# Designing a minibinder against a Micromonospora Toprim domain-containing protein

The site on this target, a Toprim domain-containing protein from a Micromonospora species, poses a mixed chemical problem. A helix crowded with arginines lies beside loops rich in aromatic residues and prolines. A binder has to accommodate concentrated positive charge while also covering an irregular, partly nonpolar surface.

Target sequence: MRWRTDDERGKSFSYRWRPHPSAPWIKEKPKTDTAGFEADHYLWQLRAVRRAVRAGEPVWWPEGERDALELGRAGVVATSHHGGACKVSPEQCAWLRGAAGVVLLADRDAAGAACALRRYEGLLEHAGLRPWQVRVLRAATGKDAADHLAAGYGLADFVPVSLTTLRRKAAEYTPETAAAAGYMYVGLTVIVGGRRITL

Starting binder, 79 residues: SREERATLDVIAAIVEVKLKYPDVNITYVPPFESGEDIVILVLVRAGVDVADAVRELRRAAREIKEEEGVNVSVRPVRQ

This is the structural model for those sequences.
Amino acid sequence: MRWRTDDERGKSFSYRWRPHPSAPWIKEKPKTDTAGFEADHYLWQLRAVRRAVRAGEPVWWPEGERDALELGRAGVVATSHHGGACKVSPEQCAWLRGAAGVVLLADRDAAGAACALRRYEGLLEHAGLRPWQVRVLRAATGKDAADHLAAGYGLADFVPVSLTTLRRKAAEYTPETAAAAGYMYVGLTVIVGGRRITL
Amino acid sequence: SREERATLDVIAAIVEVKLKYPDVNITYVPPFESGEDIVILVLVRAGVDVADAVRELRRAAREIKEEEGVNVSVRPVRQ
């Protein structure tokens, strides 16, 4: 039995498959396990994300899965990155290629600003989005989107955050500040020459 | 292309089913026969019930056909 590769149309006999869009092509028969499906390569509710991208609808991206769930109940397509603050990968950002727009929700602290900035930059670098396709908002009350909605505020009540404000607040997030507050520091990742570098 | 976009939808479907049924081995491969564009393989092994995962993958395959016009089949196969 032969497999046709995704990159070769027609008469190729090469075996080629991959577990996600940023993964290297594997030239061997698929194994009997699901190797390569790792949580830090994917986003929460990917099927809904794919439908929103195809439909030209914005994708909302808070930090937490609970926030995404509550935003979904409020009527928008929402995703999140798995795990703790600022663990956002290029692979996760790449899933938003072709999106008409992304609404980032920043938690209201310095760590939240740093994470939102990482997602913003990752969308530009790895999803090919333009600045005008990405909005940054924050909760009107409380820390996050779940607090905002639980307090009875709606989707229209989220407060815009300028990039100048975002960068200023993110600059307050340091190893020393995180340690004093009892949090694990997650460094700011920047792209240099197409390579990801954590400062 | 339509098939390249549908590949992303197939991967998304696999990920969501895998998160729900972590013991079920799932991948995708090129078609085996005419009338298929992408094939989802569900690798059946002893002691793992795949019925719900296969049902959910077939639902996703029908949705992808409606949305992208791409024929996705779901094939449970023995390990």

In the starting model, the binder's first helix carries much of the interface. Its D9 forms salt bridges with target R47, R50 and R54, while I11, A12 and V15 meet nonpolar residues such as target W95, L46 and F37. Glutamates on the second helix also face the arginines, and the binder's strands lie against the target's loops.

All structures and outcomes here come from computer prediction, and none is measured in an experiment. Each variant is built on the best design so far, called the template, and compared with it. Mutations always refer to the binder.

## E3L+V29I

E3L+V29I scores above the starting design. Position 3, in the first helix, has no lasting contact with the target as either glutamate or leucine. On the first strand, V29 rests against target W3 and P30, whereas the longer I29 meets target F13 and Y15.

The binder moves a little, bringing its Y28 to target W25 and its L41 to target Y15, while its I11 leaves target P19 and its L43 leaves target T32. A better fit to the aromatic loops is plausible, although a contribution from L3, a good helix former, cannot be excluded. Both mutations enter the template.

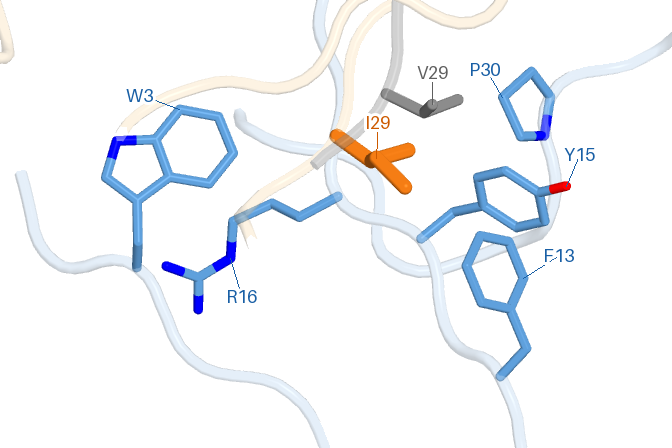
V29I near target W3, F13, Y15, R16 and P30, with the old side chain in gray, the new one in orange and target residues in blue. Throughout, dashed lines are the polar contacts of just the one model drawn; the discussion ignores those that don't recur across predictions.

## E16D+L43F+A60S

Predicted affinity is higher with E16D+L43F+A60S. In the first helix, E16 lies against target Q45 and R47 and hydrogen-bonds to the backbone of L46 and R47. D16 keeps those bonds on a shorter side chain and lies against Q45 and L46. Backbone NH groups near the start of a helix are natural partners for a carboxylate, and aspartate may reach them with less flexibility to give up.

On the second strand, L43 has no regular partner and F43 only grazes target K31. Position 60, in the second helix, brushes target R47 both before and after. As the binder resettles, its L19 reaches target H82, and its V15 loses target L46. No mutation can be credited alone, and all three are carried forward.

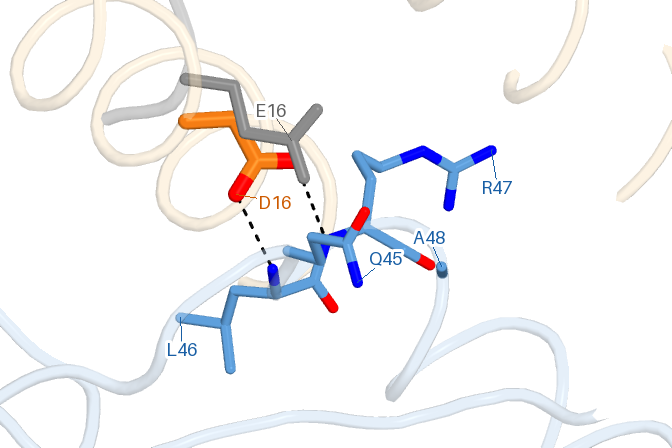
E16D beside target Q45, L46, R47 and A48.

## A13Y+E68Q

A13Y+E68Q scores far below the template. Tyrosine at position 13 still touches target R47, but puts a large ring where the first helix had only a methyl group. Glutamine at position 68, in the second helix, reduces a salt bridge with target R54 to a glancing contact.

In the altered pose, binder D9 and A12 lose their interactions with R47, and binder R5 loses its hydrogen bond to target R50. Crowding and the removal of a negative charge could both contribute. The template is unchanged.

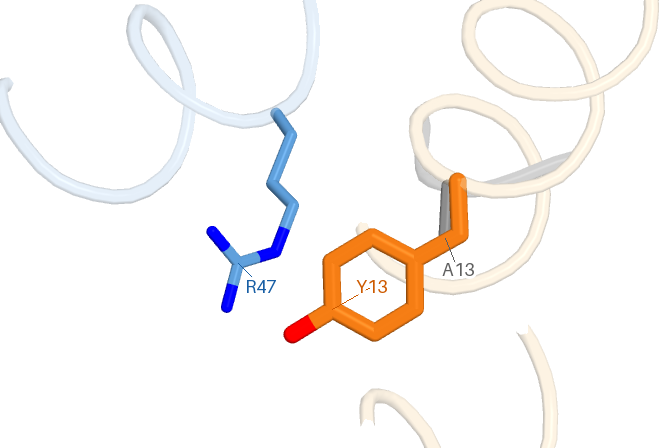
A13Y next to target R47.

## I26L+Y28N

I26L+Y28N scores about level with the template. Both positions are on the first strand. I26 skims target F37, and L26 skims T34 instead. Y28 has faint contact with target W17 and R18, which N28 gives up.

The binder adjusts, with its L19 finding target F37 and W44. Since even the loss of an aromatic ring is tolerated, these side chains seem to contribute little to predicted binding in this template. Neither mutation is kept.

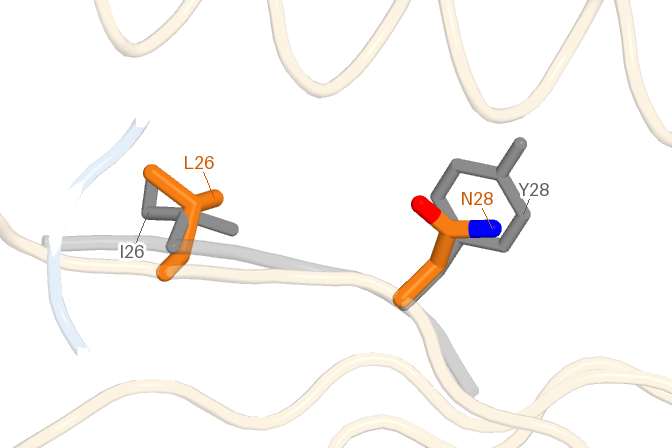
Y28N and I26L, with the old binder laid onto the new pose and no target residue near enough to draw.

## D9L+I64F

With D9L+I64F, predicted affinity is much lower. The variant cannot be placed reliably on the target, so its contacts are unknown. In the template, D9 forms salt bridges with target R47 and R50, and I64, in the second helix, lightly touches R47.

Leucine cannot offset the charge of those arginines, and phenylalanine adds bulk beside them. The lost carboxylate is the likelier cause, though the pair does not isolate it. Both mutations are dropped.

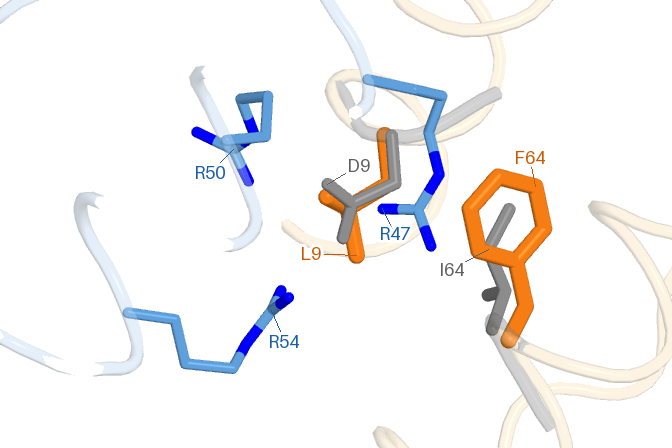
D9L and I64F laid onto the earlier design's pose, with target R47, R50 and R54.

## D9Q+I29A

D9Q+I29A also scores well below the template. Q9 hydrogen-bonds to target R47 and touches W95, but a neutral amide cannot reproduce the salt bridges of D9. Shortening I29 to alanine removes its contact with target Y15.

The binder adopts a different pose altogether. This suggests that polarity alone is insufficient at position 9, although the loss of nonpolar surface on the strand may share the blame. The template stays.

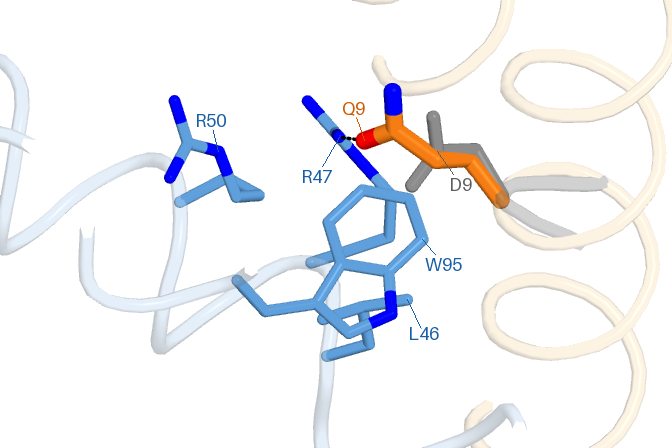
D9Q with target L46, R47, R50 and W95, the old binder laid onto the new pose.

## A13D+D16R

Predicted affinity drops sharply for A13D+D16R, and no dependable binding arrangement emerges. Arginine at position 16 replaces the carboxylate that accepts hydrogen bonds from the backbone of target L46 and R47. It cannot fill that role, and it brings positive charge to an already positive site.

Aspartate at position 13 might seem suited to target R47, which A13 touches, but any benefit fails to rescue the pair. Neither mutation goes forward.

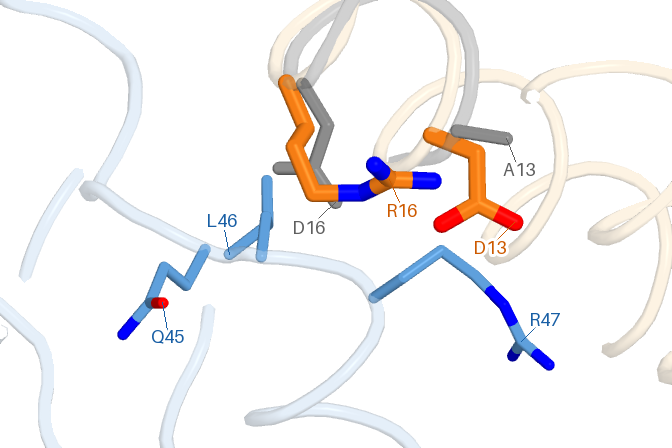
D16R and A13D laid onto the earlier design's pose, near target Q45, L46 and R47.

## I11Y+D16A

I11Y+D16A scores far below the template, again without a trustworthy model of the complex. Alanine has no side-chain oxygen to continue the bonds from D16 to the target backbone. Tyrosine at position 11 replaces the isoleucine lying against target W95 and may be too large for that space. Either change could account for the result, and both are discarded.

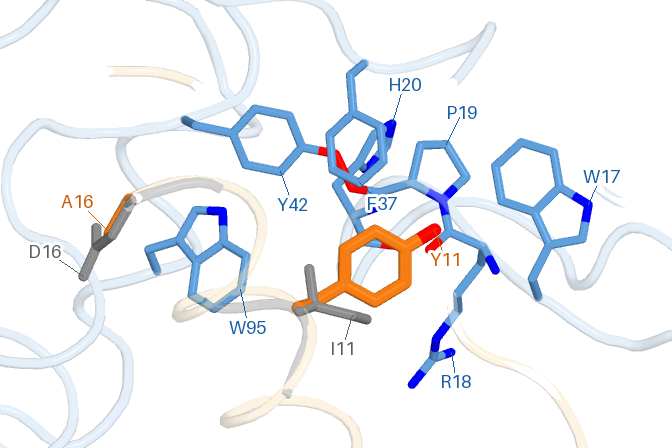
I11Y and D16A laid onto the earlier design's pose, with target W17, R18, P19, H20, F37, Y42 and W95.

## D16E+I29V

D16E+I29V, which restores two starting residues, has much lower predicted affinity. E16 still bonds to the backbone of target L46 and R47, but leans on R47 where D16 leans on L46. V29 touches target P30 in place of Y15, and binder L19 loses target H82.

The contacts do not readily explain so large a fall. It supports keeping D16 and I29 together without showing which matters more, and the template retains both.

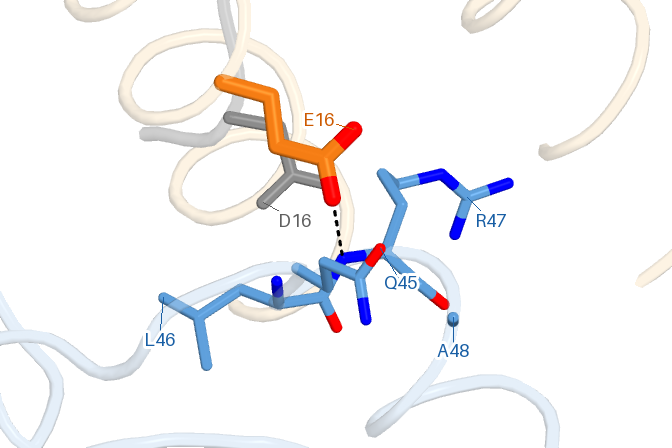
D16E beside target Q45, L46, R47 and A48.

## I14Y+D16Q

The I14Y+D16Q variant falls far below the template in score. In the first helix, Y14 keeps the contact that I14 makes with target F37. Q16 still reaches the target backbone, but bonds to R47 and A48 instead of L46 and R47, and the binder moves.

Glutamine is longer than aspartate and uncharged. Together with the other replacements at position 16, this suggests that both length and charge matter, although the bulk of Y14 may also hurt. The variant is set aside.

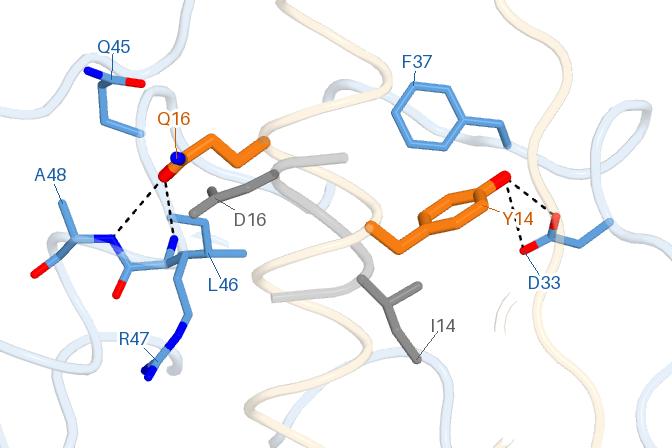
D16Q and I14Y with target D33, F37, Q45, L46, R47 and A48.

## R5Y+L19Y

R5Y+L19Y scores above the template. Both positions lie in the first helix. Y5 preserves the hydrogen bond from the binder's backbone to target R50 and adds side-chain contact with that arginine. It also removes a positive charge from beside R50.

L19 touches target H82, whereas Y19 lies against W44 and E65 and hydrogen-bonds to E65. Tyrosine plausibly suits this spot because it offers both a ring and a hydroxyl. With a small rearrangement, close contact with target R54 passes from binder E67 to E68. Either tyrosine may supply the gain, and both join the template.

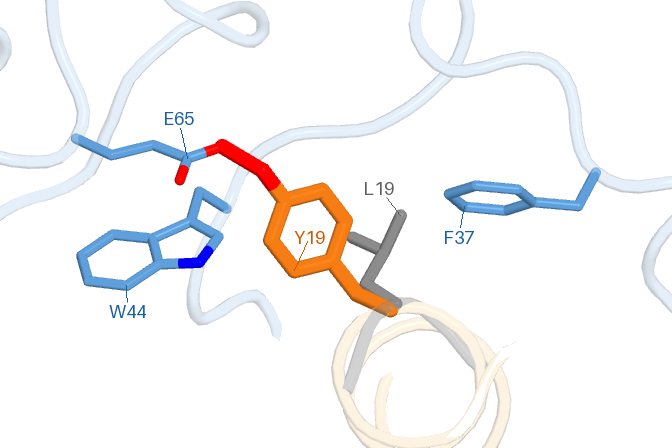
L19Y with target F37, W44 and E65, the old binder laid onto the new pose.

## P76K+Q79V

Predicted affinity is essentially unchanged by P76K+Q79V. Position 76, on the third strand, makes no persistent target contact with either residue. At the binder's C terminus, Q79 grazes target Y15 and V79 grazes R2. Binder I14 gains contact with target F37, to no evident benefit. These positions appear peripheral, and the mutations are not adopted.

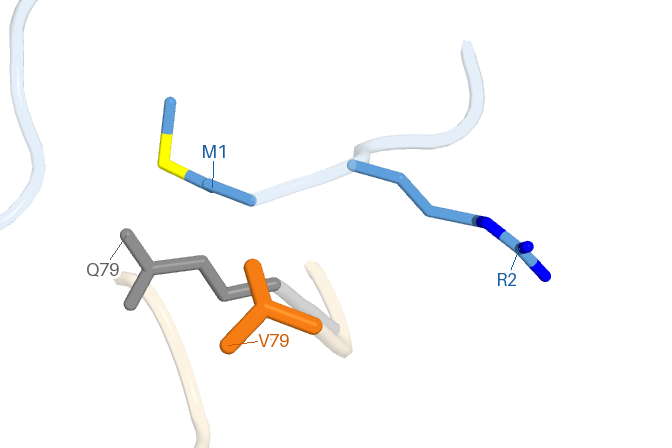
Q79V near target M1 and R2, the old binder laid onto the new pose.

## D9W+R75W

D9W+R75W scores much lower than the template, and its placement on the target is uncertain. D9 in this template forms salt bridges with target R47, R50 and R54. Tryptophan can stack with arginine, but it is bulky and cannot balance that charge.

R75, on the third strand, only brushes target P19 and H20, so position 9 is the more likely source of the loss. The template stands.

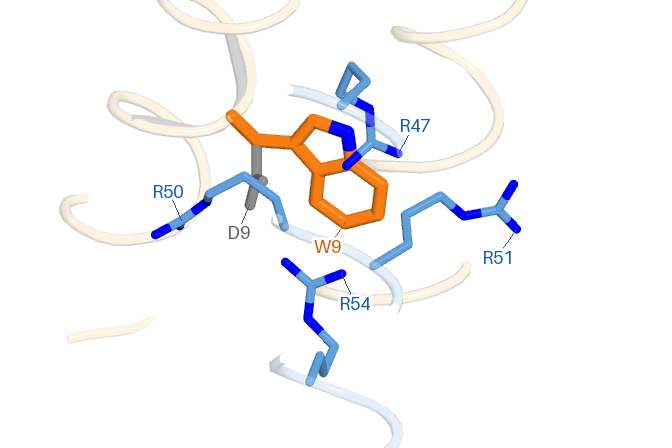
D9W laid onto the earlier design's pose, with target R47, R50, R51 and R54.

## I64S+R78N

Predicted affinity is lower for I64S+R78N. Position 64 touches target R47 only lightly with either side chain, and position 78, on the third strand, has no stable partner before or after.

The direct contacts explain little, but the binder shifts and its E67 loses a salt bridge with R47. Isoleucine may help hold the second helix in position. Neither mutation is retained.

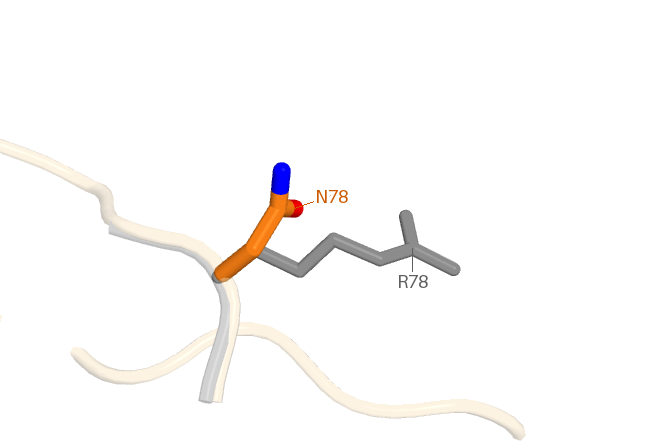
R78N, with the old binder laid onto the new pose and no target residue within drawing distance.

## A12L+I64W

A12L+I64W lands far below the template in score. A12 sits against target L46 and R47, and L12 extends that contact to R50 and W95. W64 presses on R47, which I64 merely skims.

Although the mutated residues touch more of the target, the binder is displaced, and its Y5 and L8 lose their hold on R50. The larger side chains probably prevent the helices from seating as before. Both are rejected.

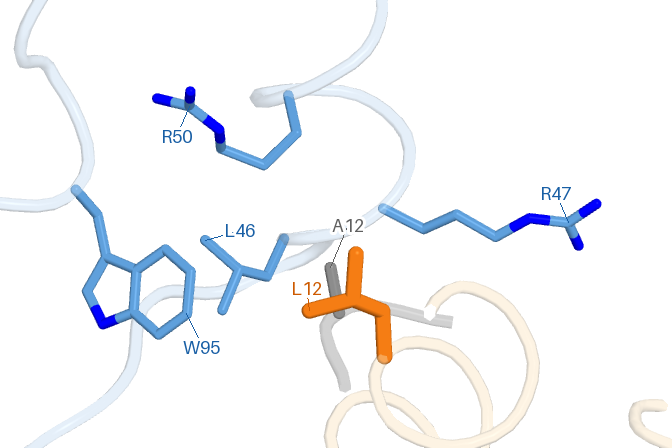
A12L among target L46, R47, R50 and W95.

## P22A+I26R

Predicted affinity is far lower with P22A+I26R. Position 22, in the loop after the first helix, has no consistent target contact in either form. I26 grazes target K31, while R26 finds no lasting partner.

The binder repositions, and its E4 gains a salt bridge with target R16. The contacts leave the loss unexplained. Removing a loop proline and putting a charge at a hydrophobic strand position may disturb the binder's own fold. The template is kept.

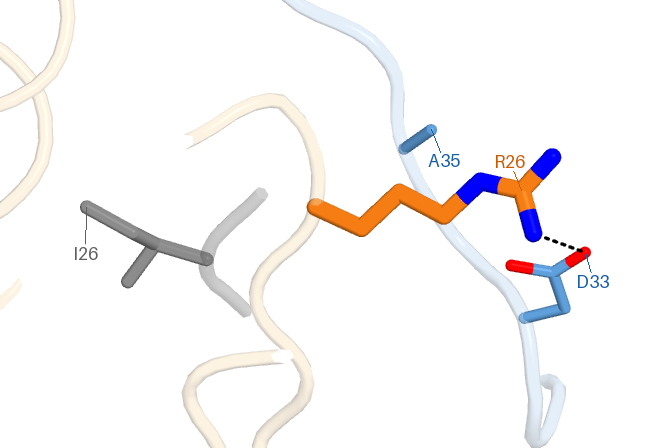
I26R near target D33 and A35, the old binder laid onto the new pose.

## The resulting design

The best design overall is the R5Y+L19Y variant, carrying E3L+R5Y+E16D+L19Y+V29I+L43F+A60S relative to the start. It scores far above the starting binder, and its interface is predicted with confidence.

Final sequence: SRLEYATLDVIAAIVDVKYKYPDVNITYIPPFESGEDIVILVFVRAGVDVADAVRELRRSAREIKEEEGVNVSVRPVRQ

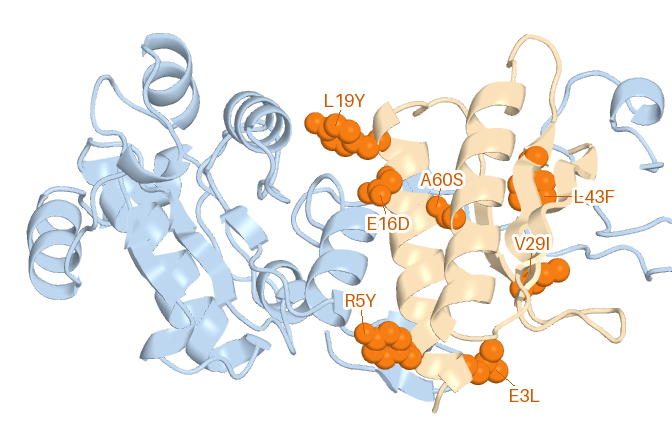
The final complex, with the target in pale blue, the binder in pale orange and side chains that differ from the start as orange spheres.

## What this target wants from a binder

The predictions favor acidic side chains facing the arginine-rich helix. Binder D9 pairs with target R47, R50 and R54, supported by E63 and E67 at R47 and R51 and by E68 at R54. They also favor a short carboxylate at binder position 16, aimed at the backbone of target L46 and R47. Every variant that replaces D9 or D16 scores far lower, though each carries a second mutation.

Around these anchors, the models prefer a close fit: alanine at binder positions 12 and 13, and medium-sized nonpolar residues at 8, 11 and 15 against target W95, F37 and Y42. Tyrosines suit binder positions 5 and 19, meeting target R50 and the W44 and E65 patch, respectively. On the strands, I29, L41 and F43 gather around target W17 in the final model, although their partners vary between models.

The predictions argue against removing acidic groups that face the arginines, placing positive charge at position 16, or crowding target R47 with large side chains. They also favor leaving binder P22 and I64 in place and keeping position 26 hydrophobic, even though these residues make little or no contact with the target.